The target was the bacterial mitomycin resistance protein.

Target sequence: MDTETRKLRDLAGVGRAMEEDFHLLGIRTVEALASSDGDLLYKKLCAKKKVHQDPCVLDTFRCAVAQARNPKLPIEQRNWWWWSRRRKAGKA

Starting antibody Fv, numbered sequentially along each chain: VH: QVQLVQSGAEVKKPGSSVKVSCKASGGTFSTYIFSWVRQAPGQGLEYLGYILAKYDFVRYNQKFKGRVTITADKSTSTAYMELSSLRSEDTAVYYCARSDEPENLAYSLAYWGQGTMVTVSS VL: DVVMTQSPLSLPVTLGQPASISCRSSQSFGGPYQAKFFYWFQQRPGQSPRRLIYKLSTRSSGVPDRFSGSGSGTDFTLKISRVEAEDVGVYYCMQNLENPPTFGQGTKLEIK

Predicted complex (target, then binder):
């Protein structure tokens, strides 16, 4: 069993603002993020901030969850725009 | 004690709809993940989707492409699954199941209802 | 959809002997967190399914310690160290990493 050594900020596309959003949602570790549903996190963020978030936030949340779940995620899938294209194509 | 009590068996004609209920006790209803799973006679298990009522959040198996609707009534602690445009291959036992931890997908399907037989025949 | 393939599909076992059920996924799930979205369920005759194992190897409450789960990558195993009469039923693996969650076809365990 491997010990998780990554911090949230080690994930591609996760900067200070996104880390703060995760903290607002009670997510402080990569393990906690890996156990989450990215679409649910987006829904919860909108509710917490009482404002609709840009759909790109959903794409970045999906990307971050995928990276948390798989340290060996293919490089193209570590880019939020890969997830944006999937969303716009009707693929979940 | 966690209990999930489902509505009774139903016989339906092709093209109609069925709505199965799942009344939960034990714990705060709105924070747990409630999933729906079906099992055709002599067959395996097939996941339909889940609801987290606190956020009015539902995720579906896309195979059902708008035929399934999952809802909840927080005031009665009851989850619902409605399947429309019924066909004979929808004949199955429909189960609800609850997570044993709030909001955590890894803890899904811990407690199961007794199942509801839905028979689709002409 | 991720396909979960169980073997054997039928497993006759002598009481008191060990039993082993394999589950293989159509996609390789690399890191340790991906494997934690694997589950085992037991369905006794005439009953609802029961979660035996979640997060790959954690036993659900009330599940005897003769049941254990293990695996990595694409290959996962449920073991019963000594089969008892109450273990008769169908066992299903499941993945909940990729939507939709999918189950194996089931393995029917019977006493010889």
């Amino acid at each position: 069993m491997d010990t998780e050594t990554r911090k949230l900020r080690d994930l591609a596309g996760v900067g200070r603002a996104m880390e703060e959003d995760f903290h607002l949602l009670g997510i402080r570790t990569v393990e906690a993020l890996a156990s989450s549903d990215g679409d649910l996190l987006y829904k919860k963020l909108c509710a917490k901030k009482k404002v609709h978030q840009d759909p790109c936030v959903l794409d970045t949340f999906r990307c971050a969850v995928a990276q948390a779940r798989n340290p060996k995620l293919p490089i193209e899938q570590r880019n939020w725009w890969w997830w944006s294209r999937r969303r716009k194509a009707g693929k979940a | 004690q966690v209990q999930l009590v489902q509505s009774g068996a139903e016989v339906k004609k092709p093209g109609s709809s069925v709505k199965v209920s799942c009344k939960a006790s034990g714990g705060t209803f709105s924070t747990y993940i409630f999933s729906w799973v079906r099992q055709a006679p002599g067959q395996g298990l097939e996941y339909l989707g889940y609801i987290l009522a606190k956020y009015d959040f539902v995720r579906y198996n896309q195979k059902f492409k708008g035929r399934v609707t999952i809802t909840a009534d927080k005031s009665t602690s009851t989850a619902y699954m409605e399947l429309s445009s019924l066909r004979s291959e929808d004949t199955a036992v429909y189960y609800c199941a609850r997570s044993d931890e709030p909001e955590n997908l890894a803890y899904s399907l811990a407690y199961w209802g007794q199942g509801t037989m839905v028979t689709v025949s002409s | 959809d991720v396909v979960m393939t169980q073997s054997p599909l039928s497993l006759p076992v002598t009481l008191g002997q060990p039993a082993s059920i394999s589950c293989r996924s159509s996609q390789s799930f690399g890191g340790p967190y991906q494997a934690k979205f694997f589950y085992w369920f037991q369905q006794r005759p005439g009953q609802s399914p029961r979660r035996l194992i979640y997060k790959l190897s954690t036993r659900s409450s009330g599940v005897p310690d003769r049941f254990s789960g293990s695996g990595s990558g694409t290959d996962f195993t449920l073991k019963i160290s000594r089969v008892e009469a109450e273990d008769v039923g169908v066992y299903y693996c499941m993945q909940n990493l990729e939507n939709p969650p999918t189950f194996g076809q089931g393995t029917k365990l019977e006493i010889k």

All structures and binding outcomes described here were computed, not measured.

## Design 1: heavy-chain 57

Heavy-chain Phe57→Glu underperformed the starting design in silico. In CDR-H2, the phenyl ring had rested against target Asp37, Asp39 and Leu40, whereas glutamate reached only target Lys43. Heavy-chain Tyr50 also lost its hydrogen bond to target Asp37. An acid probably suited this carboxylate-flanked leucine poorly.

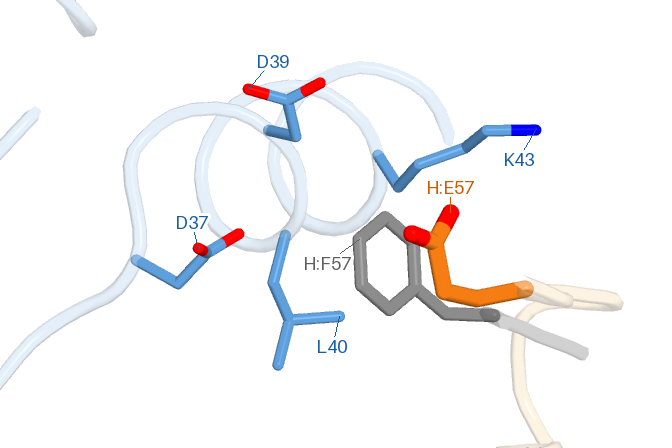
Heavy-chain Phe57→Glu beside target Asp37, Asp39, Leu40 and Lys43, with the old side chain gray, the new one orange and target residues blue. Only one of the repeated predictions is pictured each time, with dashes for its possible hydrogen bonds; the description keeps to bonds found in a majority of the models.

## Design 2: heavy-chain 59

Heavy-chain Arg59→Lys scored about level with the start, which remained the running best. The CDR-H2 arginine had formed salt bridges with target Asp37 and Asp39. Lysine kept only the former, suggesting that the Asp39 bridge was dispensable.

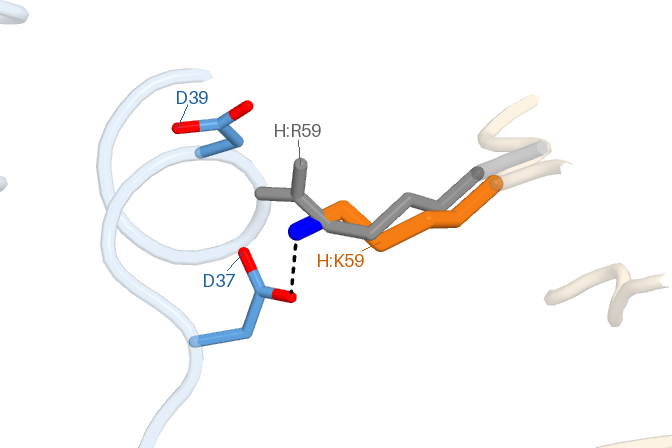
Heavy-chain Arg59→Lys with target Asp37 and Asp39.

## Design 3: light-chain 33 and 35

Light-chain Tyr33→Ala/Ala35→Arg outperformed the start in silico and became the running best. In CDR-L1, the tyrosine had hydrogen-bonded to target Glu4 and lain against Val30, Glu31 and Ala34, while its replacement only grazed the target. The new arginine formed a salt bridge with target Asp2 from a previously unengaged position. That pairing may have outweighed the lost packing, but neither swap was tested alone.

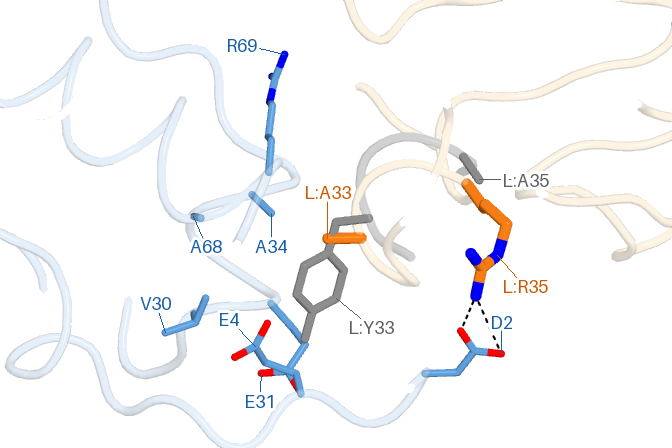
Light-chain Tyr33→Ala/Ala35→Arg near target Asp2, Glu4, Val30, Glu31 and Ala34.

## Design 4: heavy-chain 52

Heavy-chain Leu52→Val was predicted to stabilize the complex and was carried forward. The shorter CDR-H2 side chain gave up most of its contact with target Leu40. However, heavy-chain Glu103 now settled against target Leu40 and Lys44, and heavy-chain Tyr55 reached target Ala47. Less bulk may have let these neighbors fit more closely.

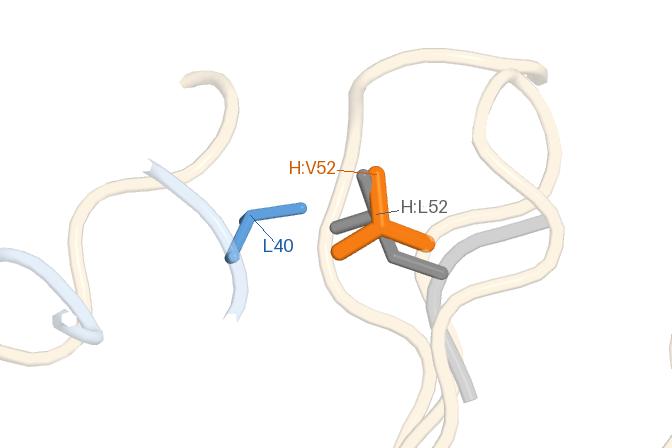
Heavy-chain Leu52→Val next to target Leu40.

## Design 5: heavy-chain 50 and 105

Heavy-chain Tyr50→His/Leu105→Gln roughly matched the running best in silico and was not kept. Histidine dropped the tyrosine's hydrogen bond to target Asp37. In CDR-H3, glutamine stayed against target Asp37 but traded leucine's main-chain hydrogen bond with target Ser35 for a bond to target Arg69. Light-chain Phe37 also lost touch with target Ala34 and Ser35. Gains and losses may have cancelled.

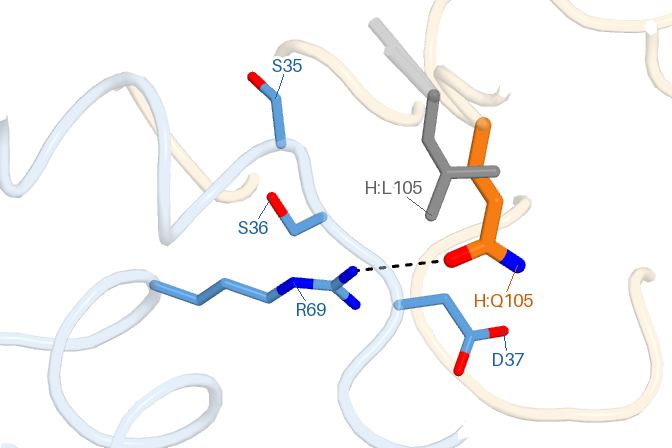
Heavy-chain Leu105→Gln among target Ser35, Ser36, Asp37 and Arg69.

## Design 6: heavy-chain 59 and light-chain 32

Heavy-chain Arg59→Ser/light-chain Pro32→Asn left the prediction essentially unchanged, so the running best stood. Serine surrendered the salt bridges to target Asp37 and Asp39. Where proline had touched target Asp2 and Thr3, asparagine stayed against Asp2 and hydrogen-bonded to its backbone. Either that bond compensated, or the arginine's bridges contributed little.

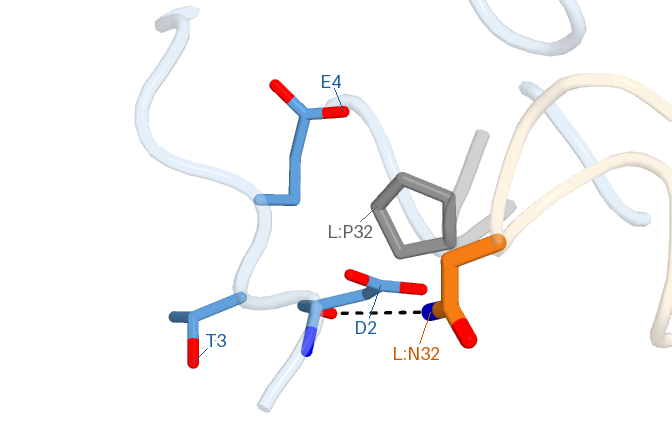
Light-chain Pro32→Asn alongside target Asp2, Thr3 and Glu4.

## Design 7: light-chain 31 and 97

Light-chain Gly31→Phe/Leu97→Tyr scored on a par with the running best and was set aside. Unlike glycine, phenylalanine reached target Asn70, Pro71 and Lys72, but light-chain Gln34 lost its packing with target Arg69 and Asn70. In CDR-L3, tyrosine reproduced leucine's packing and backbone hydrogen bond with target Arg69. Contact seemed to have been redistributed without net benefit.

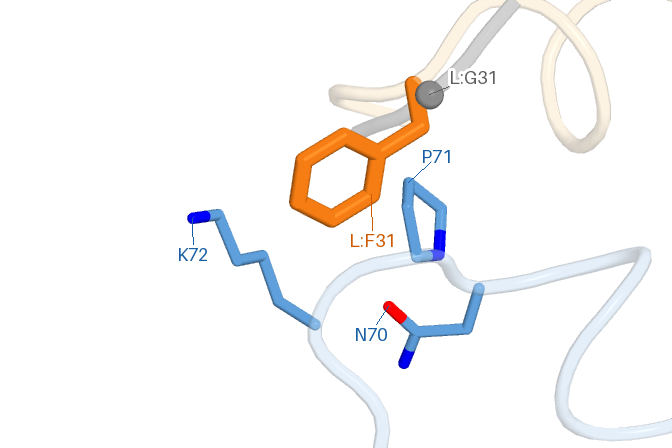
Light-chain Gly31→Phe with target Asn70, Pro71 and Lys72.

## Design 8: heavy-chain 52 and light-chain 32

Heavy-chain Val52→Tyr/light-chain Pro32→Ser scored below the running best. Tyrosine leaned on target Leu40, which valine had only brushed, and heavy-chain Glu103 lost its own contact there. Serine hydrogen-bonded to the backbone of target Asp2 but lacked proline's contact with Thr3. The result fitted a preference for a small residue at heavy-chain 52, although either swap could have been responsible.

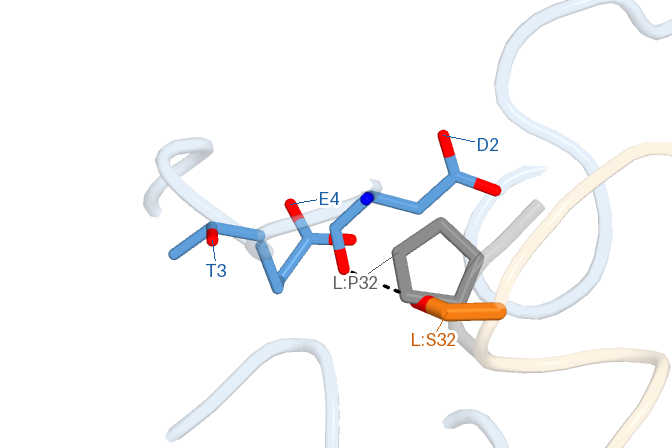
Light-chain Pro32→Ser beside target Asp2, Thr3 and Glu4.

## Design 9: heavy-chain 103 and light-chain 30

Heavy-chain Glu103→Pro/light-chain Gly30→Asn was predicted to destabilize the complex. Proline in CDR-H3 still met target Leu40 but lost glutamate's salt bridge and packing with target Lys44. Backbone hydrogen bonds from heavy-chain Tyr55 and Asp56 to target Lys43 also disappeared. Asparagine, replacing an unengaged glycine, merely skimmed target Arg69 and Asn70. The losses around the lysines were a plausible cause, though the swaps were not separated.

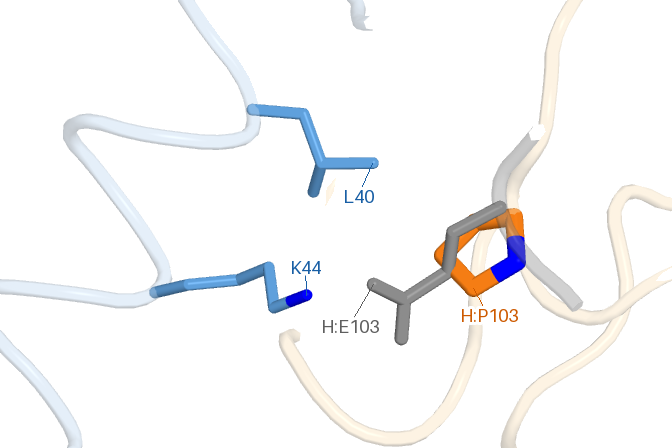
Heavy-chain Glu103→Pro with target Leu40 and Lys44.

## Design 10: light-chain 37

With light-chain Phe37→Tyr, the design scored far below the running best. The CDR-L1 phenylalanine had nestled against target Ala34, Ser35 and Arg69. Tyrosine kept the Arg69 contact but hydrogen-bonded to the backbone of the other two. Packing was also lost between light-chain Leu97 and target Arg69, and between heavy-chain Glu103 and target Leu40. Accommodating the hydroxyl may have shifted the interface at a cost the new bonds could not repay.

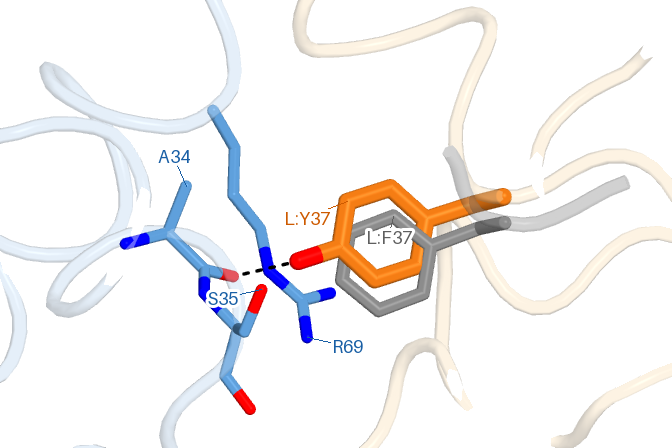
Light-chain Phe37→Tyr near target Ala34, Ser35 and Arg69.

## Design 11: heavy-chain 103 and light-chain 35

Heavy-chain Glu103→Arg/light-chain Arg35→Gly underperformed the running best by a wide margin in silico. The first swap replaced a salt bridge to target Lys44 with a nearby like charge, and the second erased the bridge to target Asp2. Both reduced charge complementarity, the likely explanation, but their shares were unknown.

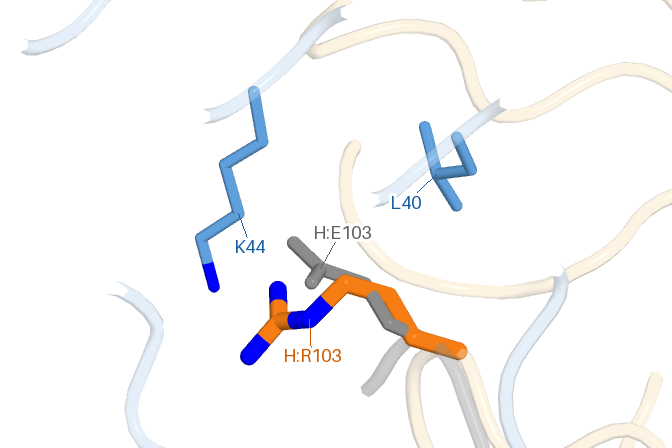
Heavy-chain Glu103→Arg next to target Leu40 and Lys44.

## Design 12: heavy-chain 105

Heavy-chain Leu105→Lys was predicted to destabilize the complex. Lysine preserved leucine's main-chain hydrogen bond with target Ser35 and its contact with target Asp37. It also brought a positive charge close to target Arg69, so repulsion probably accounted for the decline.

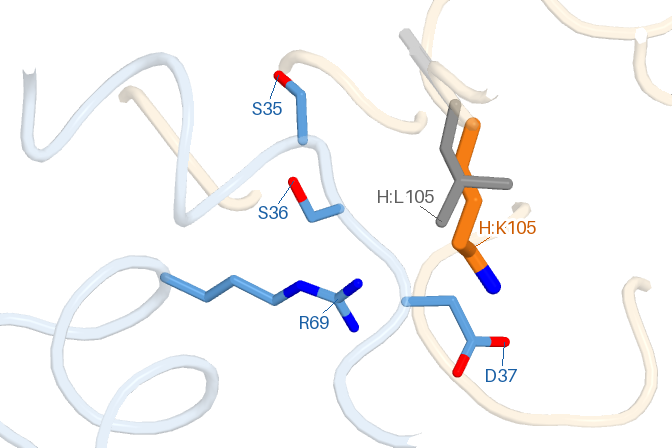
Heavy-chain Leu105→Lys among target Ser35, Ser36, Asp37 and Arg69.

## Design 13: heavy-chain 50 and light-chain 33

Heavy-chain Tyr50→His/light-chain Ala33→Ile scored above the running best and replaced it. Alanine had by now been resting against target Arg69, whereas isoleucine covered target Glu4, Val30, Glu31 and Ala34, the patch once occupied by light-chain Tyr33. Histidine again gave up the hydrogen bond to target Asp37. Renewed nonpolar packing offered a reasonable explanation, but neither swap was isolated.

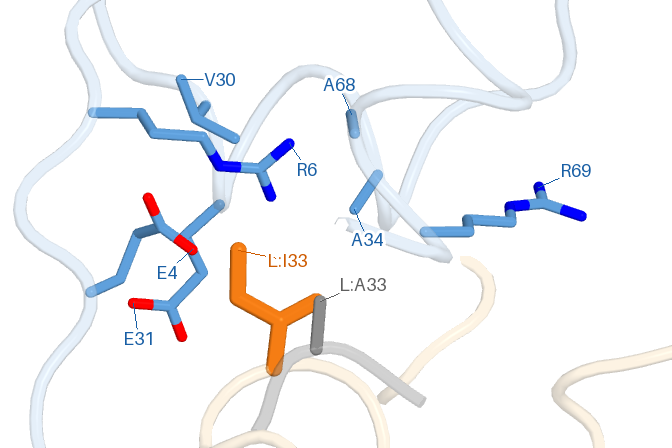
Light-chain Ala33→Ile with target Glu4, Val30, Glu31, Ala34 and Arg69.

## Design 14: heavy-chain 104

In silico, heavy-chain Asn104→Tyr underperformed the new running best. The CDR-H3 asparagine had scarcely reached target Ser35, while tyrosine lay against both Ile27 and Ser35. Packing was lost between heavy-chain Leu105 and target Ser35, and between light-chain Lys36 and target Glu31, so the ring may have displaced more useful contacts.

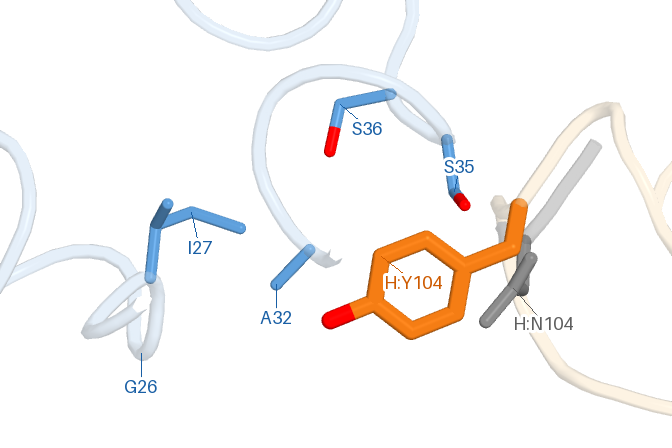
Heavy-chain Asn104→Tyr near target Gly26, Ile27, Ala32, Ser35 and Ser36.

## Design 15: light-chain 33 and 36

Light-chain Ile33→Lys/Lys36→Ser was predicted to destabilize the complex severely. The incoming lysine retained isoleucine's contacts with target Glu31 and Ala34, but not with Glu4 or Val30. Serine made no lasting contact, abandoning the salt bridge to target Glu31. Lost nonpolar coverage and lost charge pairing may both have contributed.

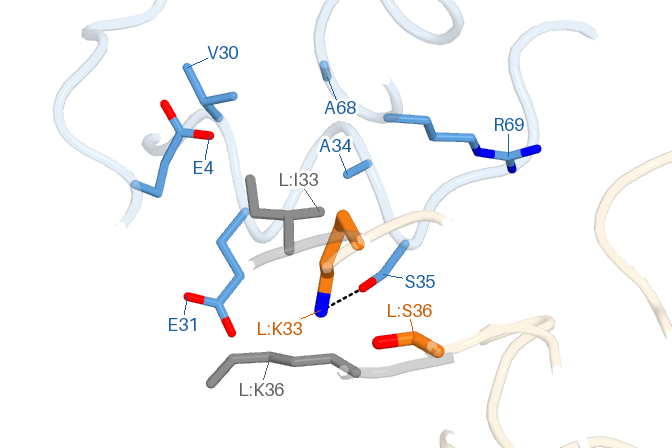
Light-chain Ile33→Lys/Lys36→Ser beside target Glu4, Val30, Glu31 and Ala34.

## What the predictions favored

Design 13 was the overall best and scored far above the start in silico. It carried heavy-chain Tyr50→His/Leu52→Val and light-chain Tyr33→Ile/Ala35→Arg, and its interface was predicted with confidence.

Final sequence: VH: QVQLVQSGAEVKKPGSSVKVSCKASGGTFSTYIFSWVRQAPGQGLEYLGHIVAKYDFVRYNQKFKGRVTITADKSTSTAYMELSSLRSEDTAVYYCARSDEPENLAYSLAYWGQGTMVTVSS VL: DVVMTQSPLSLPVTLGQPASISCRSSQSFGGPIQRKFFYWFQQRPGQSPRRLIYKLSTRSSGVPDRFSGSGSGTDFTLKISRVEAEDVGVYYCMQNLENPPTFGQGTKLEIK

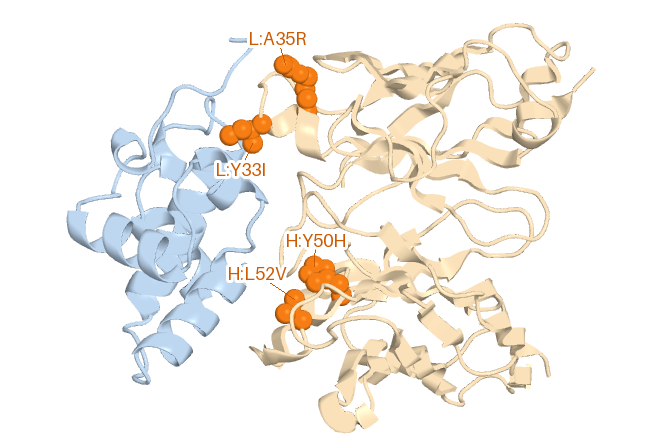
The whole final complex, with the target pale blue, the binder pale orange and side chains that differ from the start as orange spheres.

On the heavy chain, the predictions favored aromatic Phe57 over target Leu40, alongside the unvaried Tyr55, with a small residue at 52. They also favored acidic Glu103 facing target Lys44 and an uncharged residue at 105, against target Ser35 and Asp37. The polar contacts of heavy-chain Tyr50 and Arg59 appeared more negotiable.

On the light chain, the preferred combination placed nonpolar Ile33 against target Val30 and Ala34, basic Arg35 and Lys36 opposite target Asp2 and Glu31, and Phe37 beside target Ser35. Apart from Phe37, these preferences rested on paired swaps. Light-chain 97 held target Arg69 through its backbone as either leucine or tyrosine.

The predictions argued against an acid at heavy-chain 57, positive charge at heavy-chain 103 or 105, bulky rings at heavy-chain 52 or 104, and an added hydroxyl at light-chain 37. New contacts often brought no predicted benefit when neighboring residues lost theirs.